Engineer: The target is an EthD domain-containing protein from Alphaproteobacteria, possibly just one domain of it, with this sequence: MIKVISMLKRRADITHQHFSDYWYNIHAPLGNRIAPADALSARYVQNHALTMKGGGEAPYDAVAELYFEDMAAMKRWTDWYHSEAGKPLRDDELNFMDVSQRVIVVTDERVMRDNLTERLAALKGASK

The starting design is a nanobody: EVQLVESGGGLVQAGGSLRLSCVASGIISDKNAMAWYRQPPGNERDWVATIYREIELYADSVKGRFTVSRDNAKNTLYLQMNSLEPEDTATYYCWDIRKGIWGQGTLVTVSS

Structure prediction before any mutation:
């Protein structure tokens, strides 16, 4: 399993809220509509930076996570993304993000503990 | 060369309504994202609303009170503002996101 992690920064001339809403409601749905099914990641997660008390502006506005079964699956995505067919998605990035500040890391995820599902279930049951 | 001209600002009492217009000298395509921003006195520009194709986005502070729309045949972007509050007092700008072009702005003053 391969996870591609991307750190995203908004354009200097838009607000964080504008970036966040554009990414979730316009950009990601566009990608889902125009990419071939065999090029899409198995899981796509958006992480939107929160405003923390006493903290300044976060260094990035968002972290994107794309999950692929293997390197071949990832290659189908990257080949499509860089092709002429992927150009509408690449062009739309310019409407909300500063592509010059994007950082991409291809990773091998290693889970060291996973109690989240159990603990969320316990919390939900305790509040009832 | 595309130029954007806002109009429809003015003085209005709290609870009132205004409709802002933004006329483009060139073609407004539904493939271009268009936005409204506002600048309160002495503050930075804040995002208000965006329209892209049939999708409308709103800042939380205006959701349910403001409506963005456009008429491609007239090359015009609209902002319908209802239930205005003194905090809505600002110069309102339309913006062609792809081209990076701002209008001159129209002043809205909401009195309490």
């Amino acid at each position: 399993m391969i996870k591609v992690i991307s750190m995203l920064k908004r354009r200097a001339d838009i607000t964080h809220q504008h970036f966040s809403d554009y990414w979730y409601n316009i950009h990601a749905p566009l990608g889902n509509r125009i990419a071939p099914a065999d090029a899409l990641s198995a899981r796509y997660v958006q992480n939107h930076a929160l405003t923390m008390k006493g903290g300044g502006e976060a260094p990035y506005d968002a972290v994107a996570e794309l999950y692929f079964e293997d390197m071949a699956a990832m290659k189908r995505w990257t080949d499509w993304y860089h092709s002429e067919a992927g150009k509408p998605l690449r062009d739309d990035e310019l409407n909300f993000m500063d592509v010059s500040q994007r950082v991409i890391v291809v990773t091998d995820e290693r889970v060291m503990r996973d109690n989240l599902t159990e603990r969320l279930a316990a919390l939900k049951g305790a509040s009832k | 060369e595309v130029q954007l001209v806002e109009s429809g600002g003015g003085l209005v009492q709290a609870g009132g309504s205004l409709r802002l217009s933004c006329v483009a000298s060139g073609i407004i395509s539904d493939k271009n994202a268009m936005a409204w921003y506002r600048q309160p006195p002495g503050n930075e520009r804040d995002w208000v609303a965006t329209i892209y194709r049939e999708i409308e986005l709103y800042a939380d502070s205006v959701k349910g009170r403001f409506t963005v729309s456009r008429d491609n045949a007239k090359n015009t972007l609209y902002l319908q503002m209802n239930s205005l509050e003194p905090e809505d007092t600002a110069t309102y700008y339309c913006w062609d996101i792809r081209k990076g072009i701002w209008g001159q702005g129209t002043l809205v003053t909401v009195s309490s």

Numbering runs sequentially along each chain, with no antibody scheme. How does the binder sit?

Analyst: Every structure here, and every gain, loss or neutral effect, is a computational estimate rather than a measurement. The binder covers a mostly helical surface and an adjoining loop. Its framework Y37 hydrogen-bonds to the target's H18 and T15 backbone, while W47 rests against T15, Q17, H18 and D21.

In CDR2, the binder's T50 also hydrogen-bonds to H18, Y52 and I55 lean on the target's I26, and L57 lies across D21, Y22, N25 and I26. In CDR3, W95 covers the target's R11, D13 and I14. The binder's I97 bonds through its backbone to R11 and touches N95, to which R98 hydrogen-bonds.

Engineer: Could you help me understand how Y52F affects recognition of the target?

Analyst: Predicted recognition suffers. The binder's Y52 packs against the target's I26, and phenylalanine keeps that ring, yet the candidate has no reliable pose. The missing hydroxyl has no evident bonding partner, so the contacts leave the loss unexplained. The starting design remains the baseline.

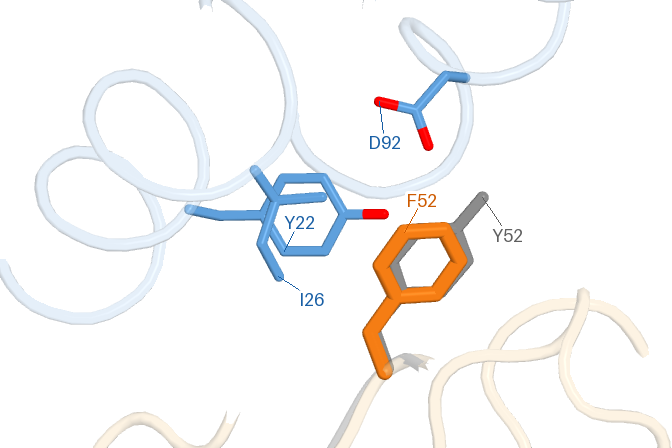
Y52F laid onto the earlier design's pose, with the old side chain gray, the new one orange and the target's Y22, I26 and D92 blue. Here and below, any dashes link polar atoms that lie close in one sampled model; the text goes by what most predictions agree on, which may be fewer bonds.

Engineer: Is the target expected to be bound less tightly after A59T?

Analyst: Yes, less tightly, according to the prediction. The binder's A59, in CDR2, only grazes the target's Q17, and with threonine the complex cannot be placed with confidence. A branched side chain may fit poorly there, but that is a guess. Alanine stays.

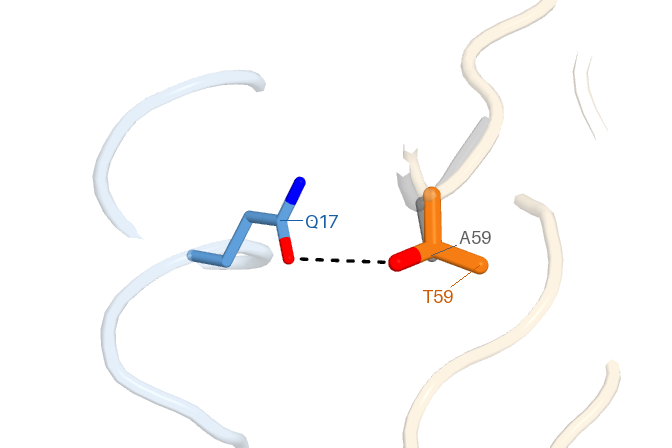
A59T shown with the target's Q17.

Engineer: Can Y52K be regarded as beneficial for engaging the target?

Analyst: Yes, the predicted benefit is large. Lysine keeps the packing on the target's I26 and adds a salt bridge to D92. Its hydrocarbon stem can lie against a nonpolar residue while its charged tip reaches an acid, which probably explains the gain. Elsewhere, the binder's T50 picks up the target's Y22, and R98 trades its hydrogen bond to N95 for packing. This candidate becomes the baseline.

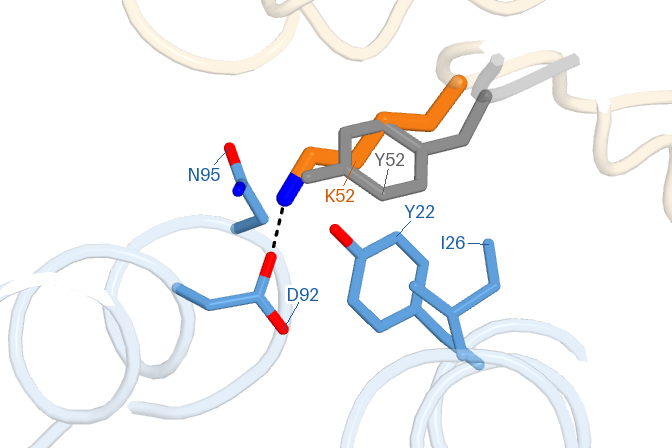
Y52K with the target's Y22, I26, D92 and N95.

Engineer: Do K52Y, I55R, L57V and G100N together undermine what the baseline does well?

Analyst: Yes, they undermine predicted binding severely. Tyrosine at 52 touches the target's Y22 and I26 but gives up the D92 salt bridge. The binder's R55 keeps I26, adds P29 and bonds to the N25 backbone, but brings positive charge near the target's R33. V57 loses Y22 and I26, N100 in CDR3 just brushes D13, and the binder's D60 sits near the like-charged D21. Reversing Y52K is a likely contributor, though the substitutions cannot be separated. None is kept.

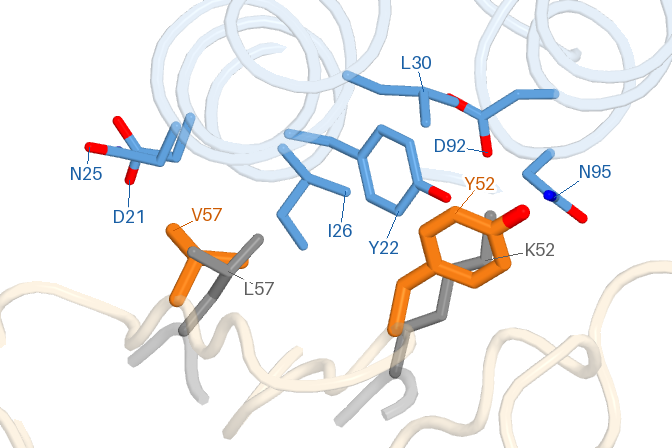
L57V and K52Y among target residues including D21, Y22, N25, I26 and D92.

Engineer: Characterise the binding outcome of T50A, Y58T, A59V and R98G.

Analyst: Greatly impaired binding is predicted, and no dependable pose emerges. Alanine at 50 cannot hydrogen-bond to the target's H18, and glycine at 98 has no side chain to lay against L94 and N95. The binder's Y58 and A59 make only glancing contact, both with Q17 and the tyrosine also with D21. Any of these changes could contribute, and the baseline stands.

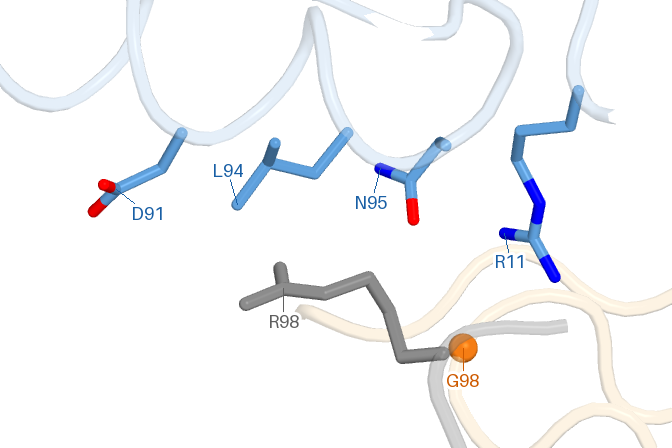
R98G with the target's R11, D91, L94 and N95.

Engineer: Would a candidate with K52R, L57V and G100N be expected to bind less well than the baseline?

Analyst: Yes, weaker binding is predicted. Arginine retains the target's I26 and the D92 salt bridge, and also packs against D92. Valine at 57 lets go of Y22, while N100 makes a faint contact with D13 where glycine had nothing steady. With so much preserved, the contacts give no clear cause. The set is dropped.

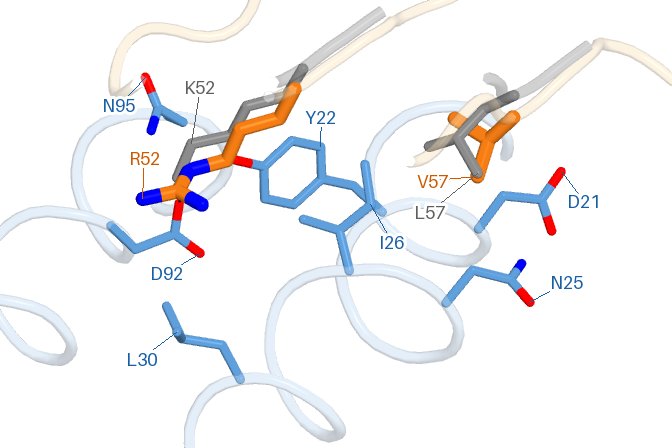
K52R and L57V with target residues including Y22, I26 and D92.

Engineer: How do K52R, L57I and Y58N affect recognition?

Analyst: Predicted recognition looks essentially the same. R52 again pairs with the target's D92, and I57 covers D21, Y22, N25 and I26 as leucine does. N58 still skims D21 but leaves Q17. The binder's I97 gains packing on R11, while D60 comes near the target's acidic D21. Arginine therefore seems acceptable at 52, at least in this company, but the baseline does not change.

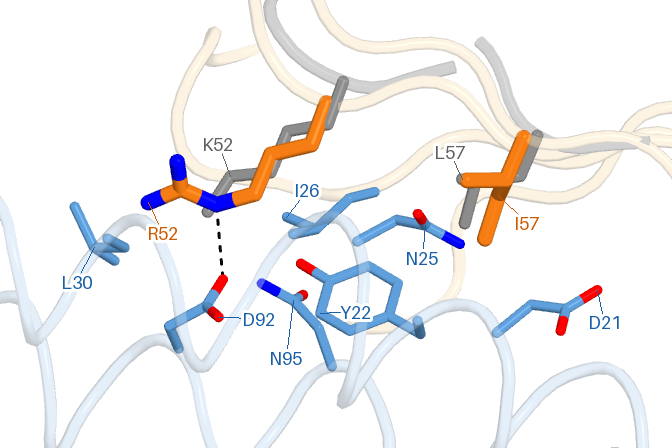
L57I and K52R with target residues including D21, Y22, N25, I26 and D92.

Engineer: Is the target predicted to be held less tightly after T50P?

Analyst: Yes, much less tightly in the prediction, with no trustworthy pose. The binder's T50 hydrogen-bonds to the target's H18 and packs against H18 and Y22. Proline removes the hydroxyl and also constrains the backbone, so either the lost bond or a distorted binder could be responsible. Threonine stays.

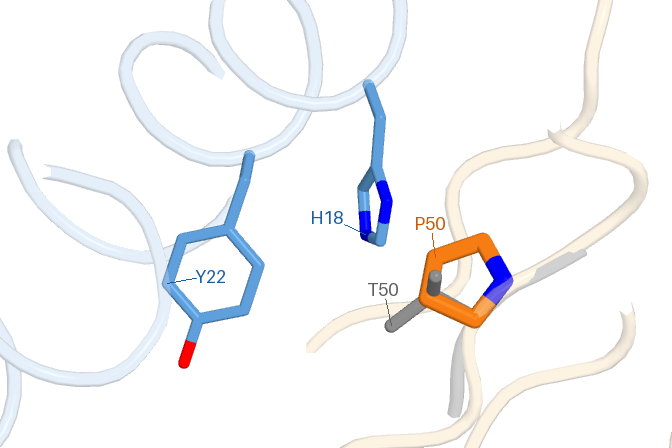
T50P laid onto the earlier design's pose, beside the target's H18 and Y22.

Engineer: Is I97M beneficial for engagement?

Analyst: No, it is predicted to be detrimental. The backbone bond to the target's R11 survives, but methionine packs on H18 and Y22 instead of N95. The binder's Y37 gains I14, while L57 loses Y22 and R98 loses N95. The longer side chain may pull contact away from N95 without adequate return. I97 is retained.

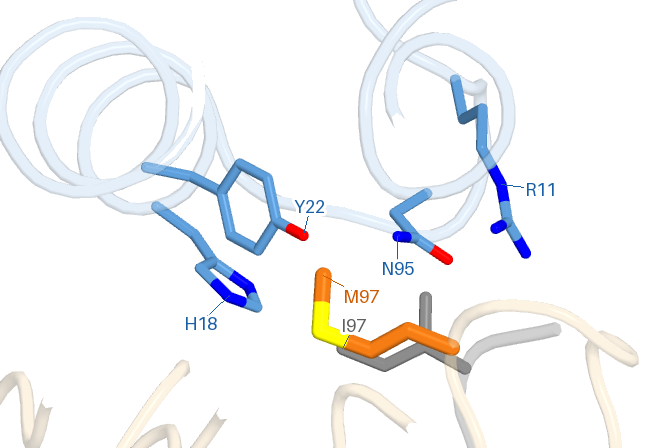
I97M with the target's R11, H18, Y22 and N95.

Engineer: Does L57V alone undermine the baseline's hold?

Analyst: No, its predicted binding keeps pace. The shorter valine gives up the target's Y22 but still meets D21, N25 and I26. That suggests this position need not reach Y22, and that valine by itself does not account for the earlier losses. Leucine remains in the baseline.

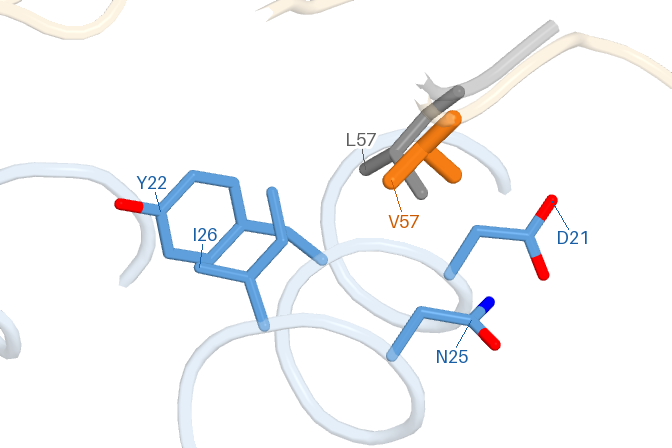
L57V with the target's D21, Y22, N25 and I26.

Engineer: Characterise the outcome of E56T, Y58A and G100K.

Analyst: Improved binding is predicted. Neither residue at the binder's position 56 touches the target steadily, and A58 merely grazes D21, leaving Q17. K100 lands near the target's R11 and the binder's D60 near D21, both like-charge pairings that would ordinarily be unfavorable. The contacts do not explain the gain, and no single substitution can be credited. All three enter the baseline.

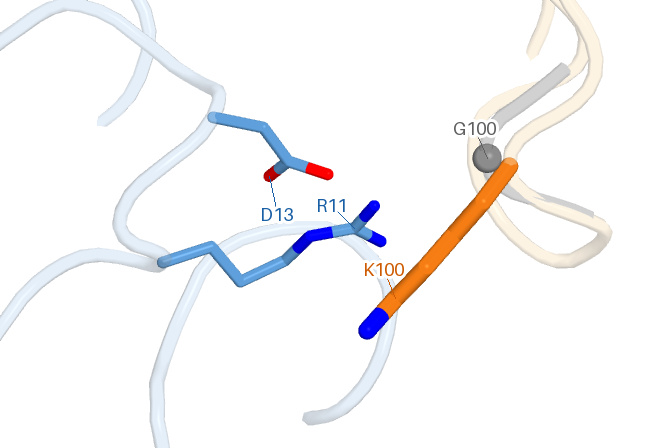
G100K with the target's R11 and D13.

Engineer: On this new baseline, would the L57V candidate be expected to bind less well?

Analyst: No, comparable binding is predicted. Valine now keeps only the target's D21 and N25, and the binder's W95 slips off R11. Even that reduced coverage seems tolerable, but it brings no advantage, so the baseline is unchanged.

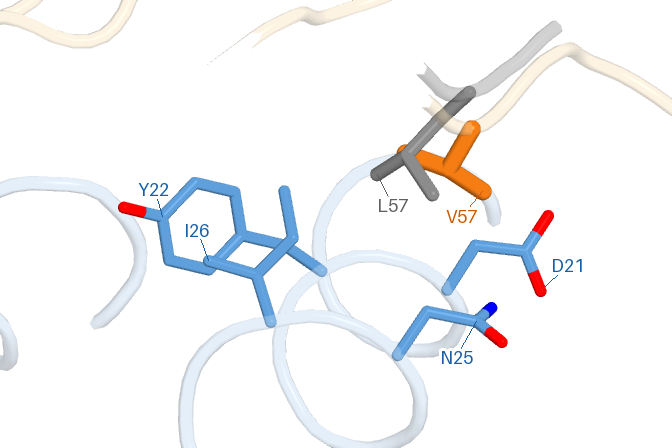
L57V alongside the target's D21, Y22, N25 and I26.

Engineer: Help me understand what N32D, I55M, L57V and R98W do to recognition.

Analyst: Predicted recognition improves. D32, in CDR1, lightly touches the target's N95, where asparagine had no steady contact. M55 keeps I26, and V57 covers D21, N25 and I26 but not Y22. In the baseline, R98 bonds to the target's D91 backbone and packs on L94 and N95, whereas tryptophan lays its broad ring against D91 and L94.

The binder's A33 gains Y22, and K31 forms a backbone bond to N95, though it also nears the target's positive K87. The binder's D60 loses a hydrogen bond to Q17, and W95 loses R11. The aromatic packing and closer CDR1 may help, but neither is isolated. All four substitutions carry forward.

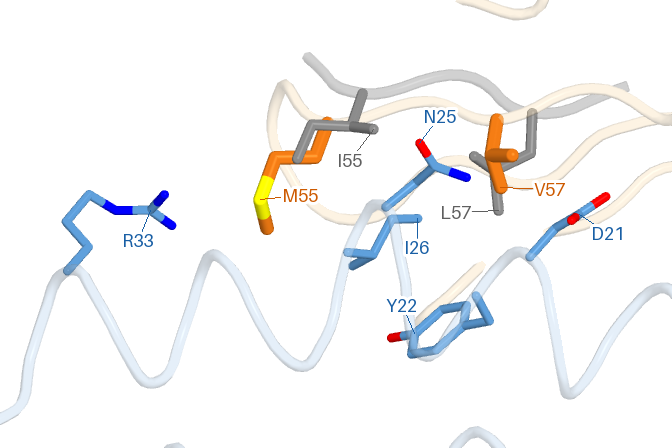
L57V and I55M with the target's D21, Y22, N25, I26 and R33.

Engineer: Will predicted binding be less tight after K52D, T56P and V57I?

Analyst: Yes, far less tight by prediction, and the pose becomes uncertain. Aspartate replaces the lysine that pairs with the target's D92, so attraction plausibly turns to repulsion. Proline at 56, where threonine just brushes I26, could also distort CDR2. Isoleucine at 57 was tolerated in an earlier combination and is less suspect. The baseline stays.

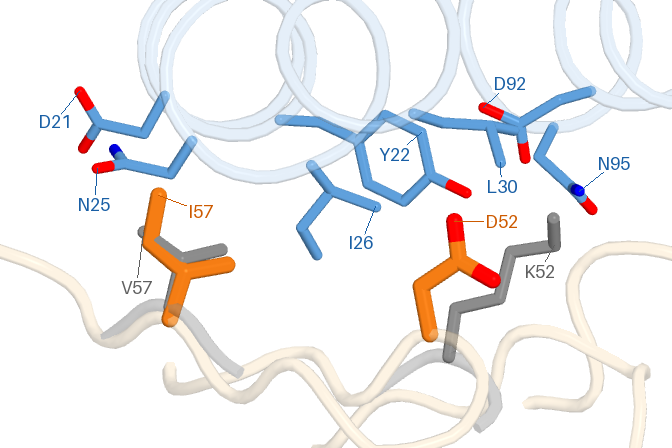
V57I and K52D laid onto the earlier design's pose, with target residues including N25, I26 and D92.

Engineer: Can T50V, V57I and I97N be regarded as beneficial?

Analyst: No, they are predicted to be strongly detrimental, with no convincing pose. Valine matches threonine's shape but cannot hydrogen-bond to the target's H18. Asparagine makes position 97 polar where isoleucine packs against R11 and N95, and I57 adds bulk beside D21, N25 and I26. The result fits a need for the hydroxyl at 50 without proving it. None is adopted.

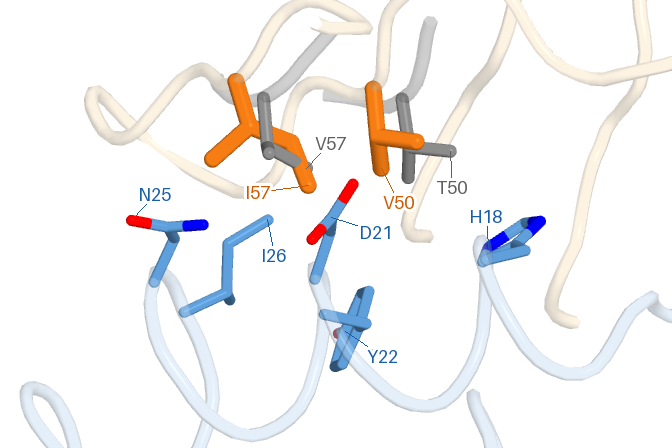
V57I and T50V with the target's H18, D21, Y22, N25 and I26.

Engineer: Does I97L undermine the baseline?

Analyst: No, it keeps pace in the prediction. Leucine preserves the backbone bond to the target's R11 and, unlike methionine, the packing on N95, while trading R11 packing for H18. The binder's W47 gains a hydrogen bond to H18, and W98 gains a backbone bond to N95 as A33 loses one. K100 now packs against R11 without the close like-charge pairing. These exchanges appear to balance, and isoleucine stays.

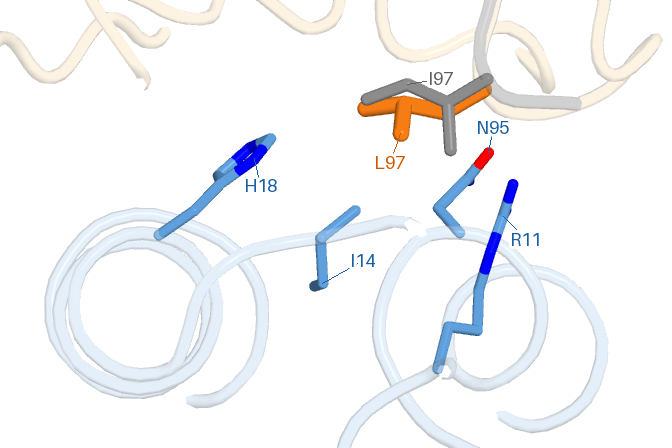
I97L with the target's R11, I14, H18 and N95.

Engineer: Which design is best overall?

Analyst: The one carrying N32D, Y52K, I55M, E56T, L57V, Y58A, R98W and G100K. It has a confidently modelled interface and is predicted to bind far better than the start: EVQLVESGGGLVQAGGSLRLSCVASGIISDKDAMAWYRQPPGNERDWVATIKREMTVAADSVKGRFTVSRDNAKNTLYLQMNSLEPEDTATYYCWDIWKKIWGQGTLVTVSS

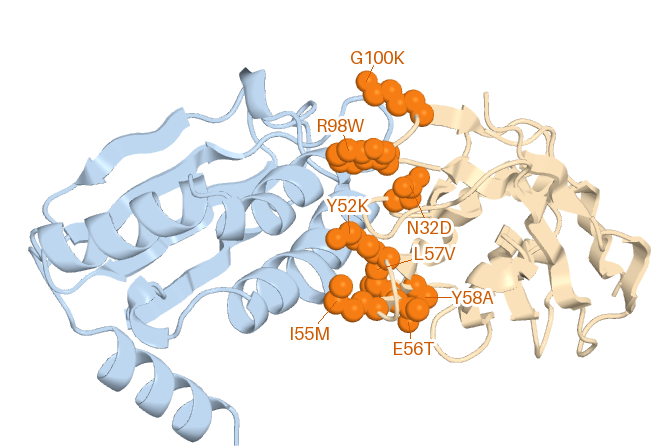
The final complex, with the target pale blue, the binder pale orange and side chains that differ from the start as orange spheres.

Engineer: What does this target want from a binder?

Analyst: Most clearly, the predictions favor a long, positive side chain at binder position 52 to pair with the target's D92. Lysine has the best support. They also favor T50, which joins Y37 in hydrogen-bonding to H18, with W47 packed alongside.

Nonpolar residues suit 55 and 57 around the target's I26, and 57 tolerates some variation in size. Isoleucine or leucine suits 97, between the target's R11 and N95, with the binder's W95 covering D13 and I14. The best design also places W98 against D91 and L94 and pairs K31 with D91, though their individual worth is unknown.

The predictions argue against aromatic residues at 52, proline at 50, threonine at 59 and methionine at 97. An acid at 52 and loss of the hydroxyl at 50 also look risky, on evidence confounded by other changes. Nearby like charges are not automatically disqualifying, since the best design retains them near the target's R11, D21 and K87.